The target is a MoaD/ThiS family protein from an Aerophobetes bacterium, possibly one domain of it: MPEVLVKFYAGLKEKIGKSEVAVKANNPKEAIDALKYKLGDNFSRWVLGKDGLIKDHYVFLVNEQIVNKENLNTKKLKEGDILHIFPPIAGG

The starting binder is a nanobody of 121 residues: QVQLVESGGGLVQAGGSLRLSCAASGFTFNILMMRWYRQAPGKEREWVAAIFVPYGVTYYADSVKGRFTISRDNAKNTVYLQMNSLKPEDTAVYYCNVAQLLPSGRYEDYWGQGTQVTVSA

Backbone model:
């Protein structure tokens, strides 16, 4: 599995207590699962809903590309990719 | 109707500067990402720079880092590309791209028609 760097932004960075974490994953869904395991409730409570799915309006980028929520399990990751996680955008 | 209008292209000597603009209009929902791409004759379109609008985070291709600066006018939905220290290999048609967040939660991309930049030796 490729190793990717996950970066957290804005208030999410402060709530997690880290700006970045390395995980091994083939796609963003697996990366999220790895973060859930590695960081536990510190990650899950801010990013995931009760259904275990990403809360509405979080934005995920792989490098410079926005990844739609339904493509998280199909977008292929490569060694050295950066997964950016942005908390919800206020307003409409 | 969504419209992206690029401007600011032209002919410039190597070492010179140009500033490209992309005015975005007709968007009824949040703009998340504004990008610049370029395509030289006989080559595939390549990404150049991007800005993630809500947080102002910028990204650059290695080939332009340190020479190009992407910026945005928040009031006008206009993105700029300041191109300094231009080289002949920067010659290309430059395209603006905008990613919009739809009410469905999906992101869709829109493209401009491009503006020509030519850098002479």
């Amino acid at each position: 599995m490729p190793e990717v760097l996950v970066k957290f932004y804005a208030g999410l960075k402060e709530k997690i207590g880290k700006s970045e974490v390395a995980v091994k994953a083939n796609n963003p869904k697996e990366a999220i699962d790895a973060l859930k395991y590695k960081l536990g409730d510190n990650f899950s409570r801010w990013v995931l809903g009760k259904d275990g799915l990403i809360k509405d309006h979080y934005v995920f980028l792989v490098n410079e590309q926005i990844v739609n929520k339904e493509n998280l399990n199909t977008k292929k990751l490569k060694e050295g990719d950066i997964l950016h996680i942005f908390p919800p955008i206020a307003g409409g | 109707q969504v419209q992206l209008v690029e401007s600011g292209g032209g002919l410039v000597q190597a070492g010179g500067s140009l500033r490209l603009s992309c005015a975005a209009s007709g968007f009824t929902f949040n703009i998340l990402m504004m990008r610049w791409y370029r395509q030289a004759p006989g080559k595939e379109r390549e990404w150049v720079a991007a800005i993630f609008v809500p947080y102002g985070v910028t990204y650059y291709a290695d080939s332009v880092k340190g020479r190009f600066t992407i910026s945005r006018d928040n009031a006008k939905n206009t993105v700029y590309l300041q191109m300094n220290s231009l080289k002949p290999e920067d010659t290309a048609v430059y395209y603006c791209n905008v990613a919009q967040l739809l009410p469905s939660g999906r992101y869709e991309d829109y493209w401009g028609q491009g503006t020509q930049v030519t850098v002479s030796a």

The site comprises the target's strand residues Y9, V59, L61, H84 and F86, loop residues including A10, H57, N63 to I66, N68 and P87 to I89, and E70 in a helix. The nanobody meets it with all three CDR loops and the framework residue W47. Numbering runs sequentially along each chain and follows no antibody scheme. All structures here are computed, and every change in binding is a prediction rather than a measurement.

The first candidate changes the starting design from M to Y at position 33 and from R to S at position 106, and computed binding goes down sharply. M33, in CDR1, lies against the target's L61 and I66, while R106, in CDR3, forms a salt bridge with the target's E70. The candidate cannot be placed reliably on the target, so crowding by the tyrosine and loss of the charge both remain possible causes.

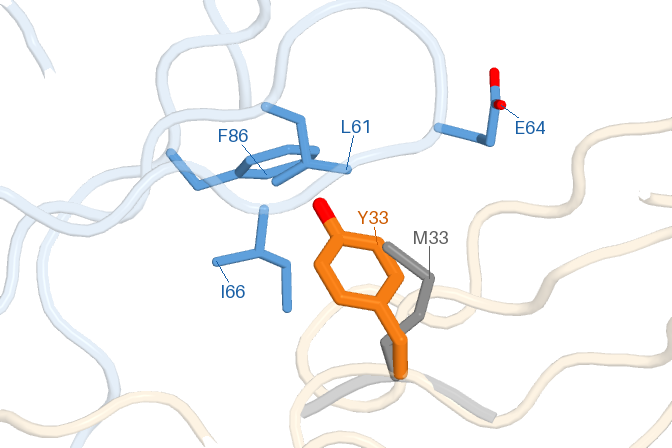
M to Y at position 33, laid onto the earlier pose near target L61, E64, I66 and F86, with the old side chain gray, the new one orange and the target's residues blue. These views use one predicted model apiece and draw its polar contacts as dashes; only those that persist from model to model count as bonds in the text.

Changing N to F at position 30 and Y to N at position 107 is predicted to diminish binding. N30 of CDR1 only grazes the target's G92, whereas Y107 of CDR3 covers target V59, I66 and N68 and hydrogen-bonds to N68 through its backbone. A small polar asparagine may cover that patch poorly, but the modelled pose is too uncertain to show what either change does.

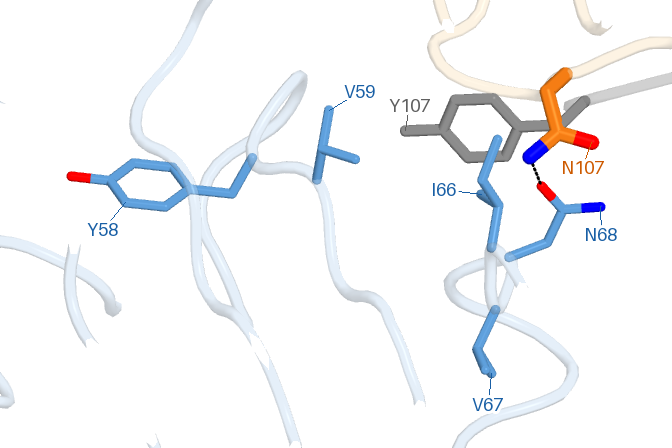
Y to N at position 107, with target V59, I66 and N68.

With Y to L at position 59 and G to Q at position 105, computed binding goes up. In CDR2, Y59 touches the target's L61 and H84, and leucine keeps only H84. In CDR3, G105 merely brushes target N68, while glutamine is long enough to hydrogen-bond to target H57. The binder's L32 also gains contact with target V59, and Y107 loses its backbone bond to N68. The new polar link or a better fit of leucine could account for the gain, and both changes enter the running best.

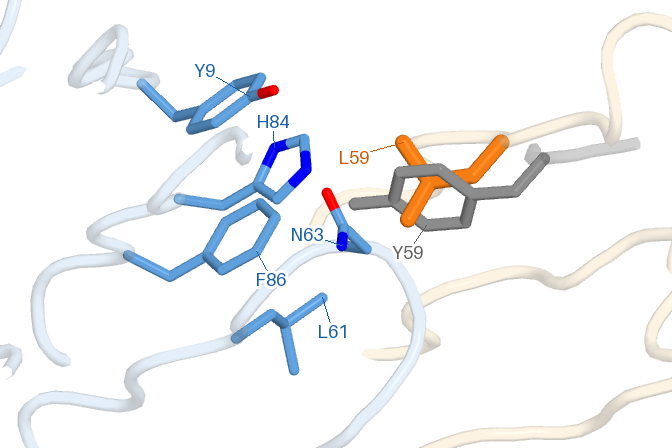
Y to L at position 59, with target L61, H84 and F86.

Y to F at position 107 leaves computed binding about level. Phenylalanine retains the tyrosine's contact with target I66 and adds N68, while the binder's Q105 rests against target H57. The hydroxyl appears dispensable, but with no clear gain the tyrosine stays.

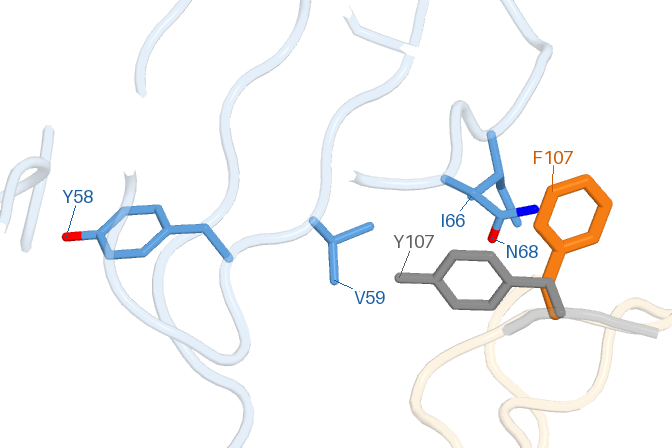
Y to F at position 107, with target V59, I66 and N68.

The change of Y to F at position 55 makes no appreciable difference to predicted binding. In the running best, this CDR2 tyrosine nestles among the target's A10, F86, P87 and I89 and hydrogen-bonds to the backbone of P87, P88 and I89. Phenylalanine gives up those bonds and keeps the nonpolar contacts, which suggests that the ring does most of the work. Y55 is retained.

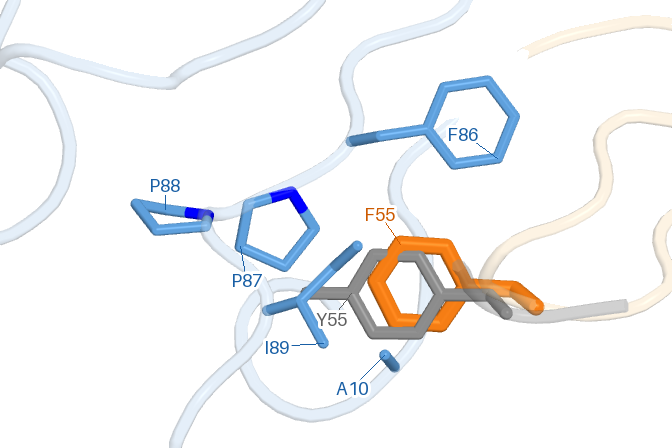
Y to F at position 55, with target A10, F86, P87 and I89.

F to Y at position 52 is predicted to boost binding. Both rings sit in CDR2 against the target's V59 and F86, a hydrophobic surface well suited to an aromatic side chain. The hydroxyl makes no evident new bond to the target, so the contacts do not explain the gain. Y52 joins the running best.

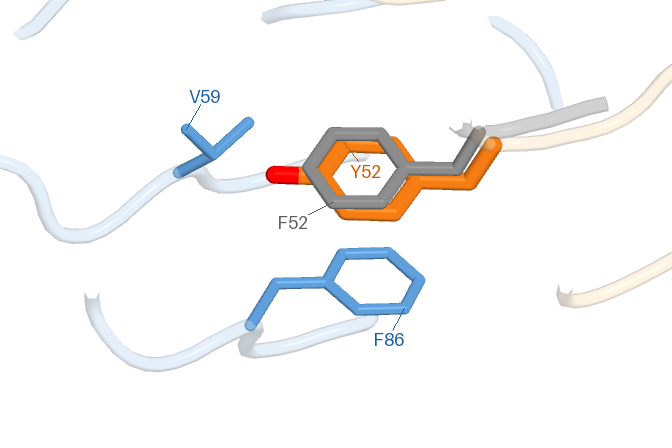
F to Y at position 52, with target V59 and F86.

After Y to I at position 107, computed binding holds roughly steady. The tyrosine now touches target I66 and N68 and hydrogen-bonds to the I66 backbone, and isoleucine keeps only the nonpolar contact with I66. The binder's M33 gains contact with target E64, while R106 loses its salt bridge. An aromatic ring is apparently not essential here, though the change is not carried forward.

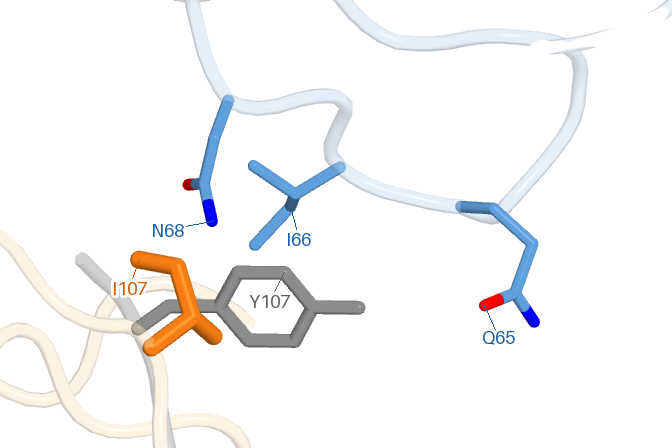
Y to I at position 107, with target Q65, I66 and N68.

Changing V to F at position 57 sends computed binding down. This CDR2 valine fits against the target's Y9 and F86, and phenylalanine reaches H84 as well. However, the binder's L59 loses H84, and Y55 loses its nonpolar contact with target P87. The larger ring seems to make room for itself at its neighbours' expense.

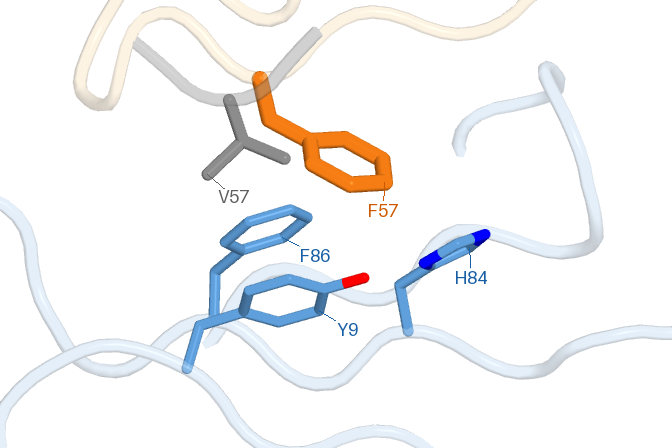
V to F at position 57, with target Y9, H84 and F86.

Combining Y to E at position 52 with Y to F at position 107 is predicted to diminish binding greatly. Glutamate keeps target F86 but loses V59, and the binder's L32 comes away from target I66. F107 still lies on I66, with a backbone bond to target N68 replacing the tyrosine's bond to I66. Since F107 alone is neutral in an earlier design, the likelier cause is the glutamate, which puts a charge against a hydrophobic surface.

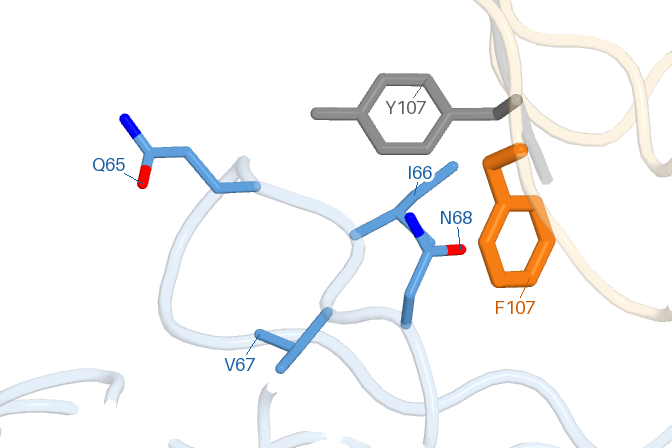
Y to F at position 107, with target Q65, I66, V67 and N68.

Computed binding goes down when Y changes to R at position 55. Arginine preserves hydrogen bonds to the backbone of target P87 and P88 and still touches A10 and I89, but it loses the ring's nonpolar contact with F86 and P87. Phenylalanine keeps that contact without the bonds and costs nothing evident, so covering this surface appears to matter more than bonding to its backbone.

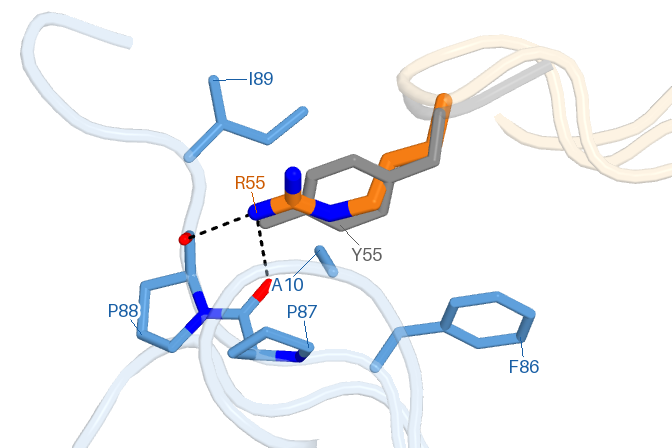
Y to R at position 55, with target A10, F86, P87, P88 and I89.

L to V at position 59, together with Y to L at position 107, brings a large fall in computed binding. The shorter valine only skims target N63 and H84, where leucine rests firmly on H84. L107 keeps just target I66, the binder's M33 gains target E64, and the R106 salt bridge disappears. Isoleucine at 107 produces those same shifts without penalty, which casts suspicion on the valine, although neither change is tested alone.

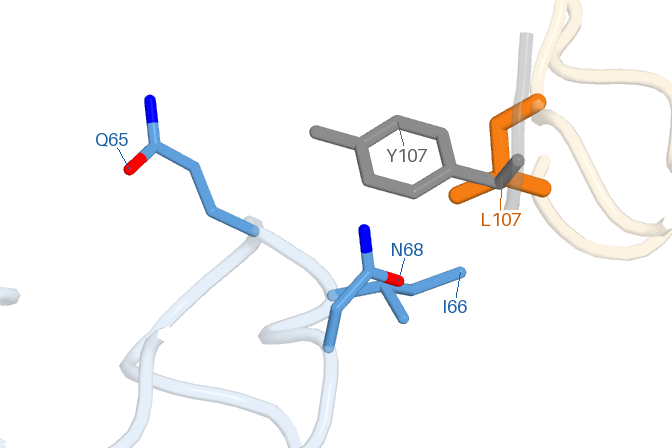
Y to L at position 107, with target Q65, I66 and N68.

R to G at position 106 has little effect on predicted binding. The salt bridge to target E70 goes, and glycine makes no lasting contact in its place. The bridge may be worth little because water competes for both charges. This also hints that the tyrosine at 33 is the costlier change in the first candidate. The running best keeps R106.

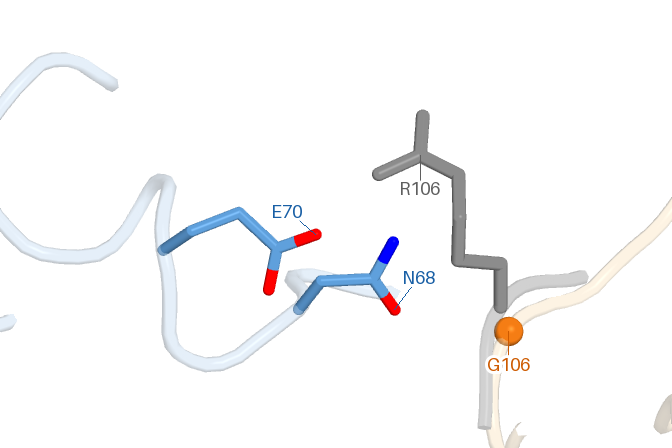
R to G at position 106, with target N68 and E70.

The pairing of P to S at position 54 and Y to W at position 107 is predicted to diminish binding markedly. Serine touches target I89 as the CDR2 proline does, and tryptophan keeps both the contact and the backbone bond with target I66 while hydrogen-bonding to N68. These contacts offer no explanation. Proline may hold CDR2 in shape, or tryptophan may be too bulky, and the pair cannot distinguish the two.

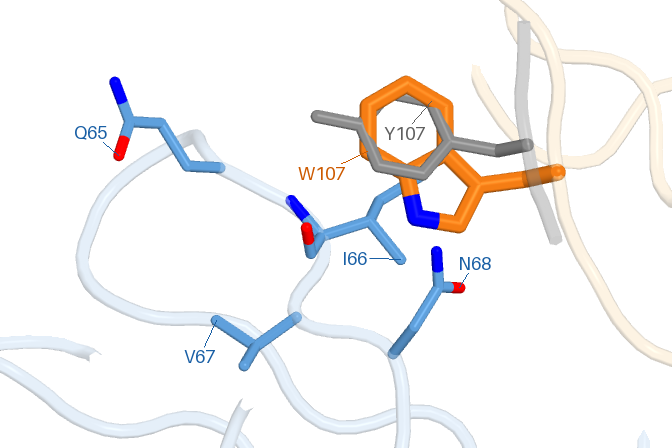
Y to W at position 107, with target Q65, I66, V67 and N68.

With L to I at position 32 and Y to P at position 55, computed binding goes down steeply. Isoleucine in CDR1 touches the same target residues as leucine, V59 and I66. Proline keeps only target F86, giving up A10, P87, I89 and the hydrogen bonds. The binder's Y107 gains contacts with target Y58, V59 and N68, which evidently do not compensate. Loss of the ring at 55, perhaps with distortion of CDR2, is the more plausible cause, though it is not isolated.

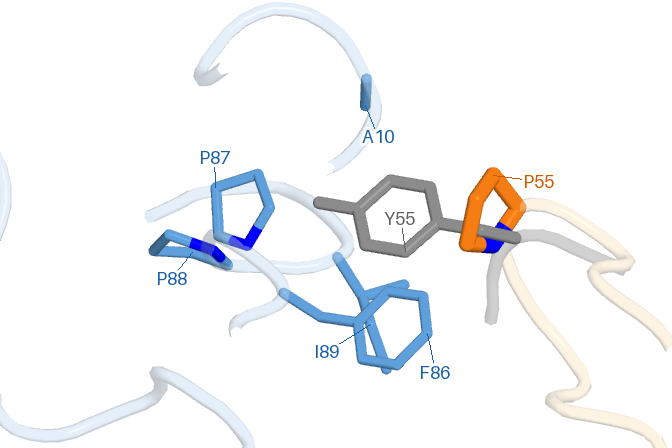
Y to P at position 55, with target A10, F86, P87, P88 and I89.

Changing R to I at position 106 leaves predicted binding essentially where it is. The salt bridge gives way to glancing contact with target N68 and E70. As with glycine, the position seems to contribute little, and the change is not kept.

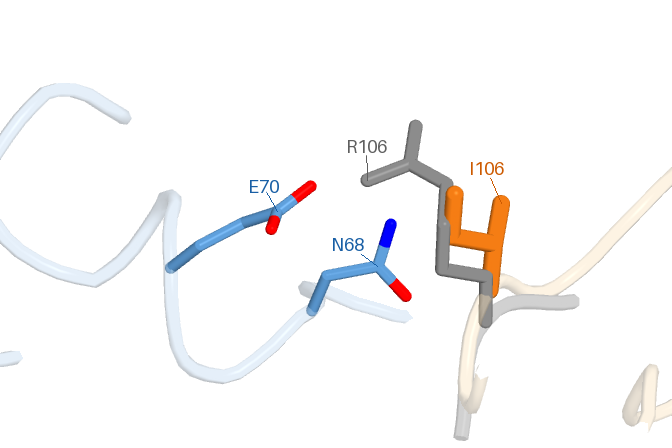
R to I at position 106, with target N68 and E70.

For L to M at position 59, computed binding scarcely moves. Methionine keeps leucine's contact with target H84 and extends to L61. The extra reach brings no clear benefit, perhaps because a flexible chain is costly to fix in place, and L59 remains.

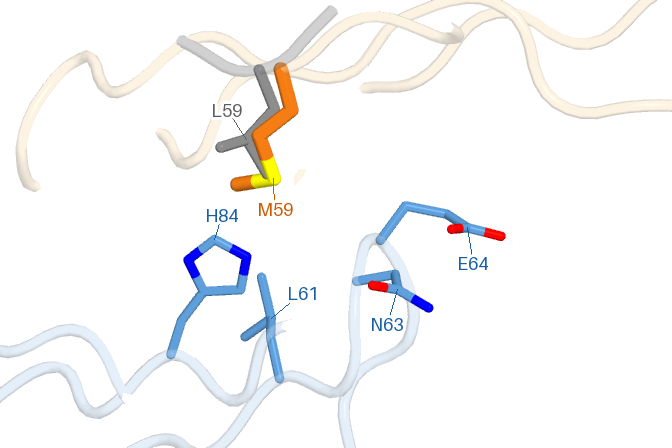
L to M at position 59, with target L61 and H84.

M to L at position 33 is predicted to boost binding. Leucine lies against target L61 and I66 just as methionine does, and the binder's nearby R35 gains contact with target E64. A compact, less flexible side chain may fit these aliphatic residues more snugly and let R35 approach. The change is carried forward.

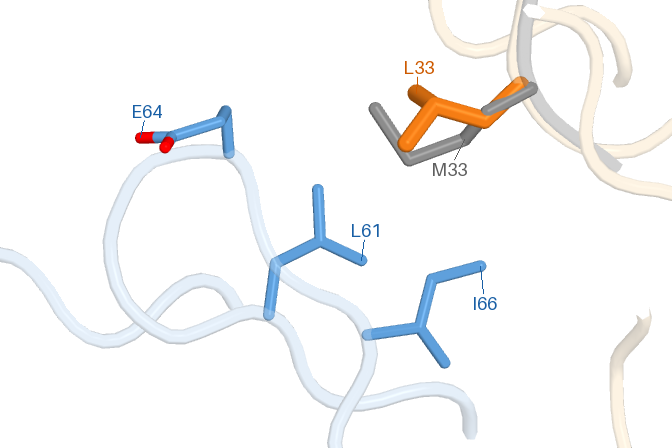
M to L at position 33, with target L61, E64 and I66.

This last candidate is the best overall, and its sequence is: QVQLVESGGGLVQAGGSLRLSCAASGFTFNILLMRWYRQAPGKEREWVAAIYVPYGVTLYADSVKGRFTISRDNAKNTVYLQMNSLKPEDTAVYYCNVAQLLPSQRYEDYWGQGTQVTVSA

It carries L33, Y52, L59 and Q105, and its predicted binding is far stronger than that of the starting design, with an interface modelled at moderate confidence. The binder's R35 hydrogen-bonds to the backbone of target E64, and its framework Y37 to target Q65. Q105 is no longer among the main contacts, so its own contribution is uncertain.

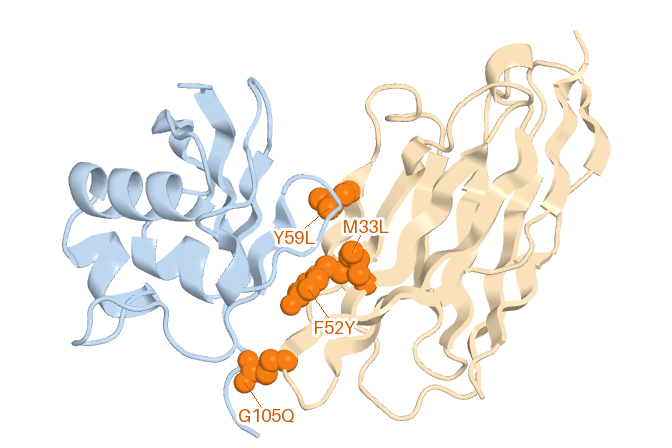
The final complex, with the target pale blue, the binder pale orange and the side chains that differ from the start as orange spheres.

For this target, the predictions favor a binder that closely covers the largely hydrophobic surface around V59, L61, I66 and F86. On the binder, that means leucine at 33, tyrosine at 52, tyrosine or phenylalanine at 55, a small valine at 57, and leucine or methionine at 59. Position 107 accepts tyrosine, phenylalanine or isoleucine against target I66, while the charge at 106 and the hydroxyl at 55 appear optional. The predictions argue against arginine at 55 and a bulky ring at 57. Less certainly, because the evidence comes from paired changes, they also disfavor tyrosine at 33, a charge at 52, proline at 55, valine at 59, and replacing the proline at 54.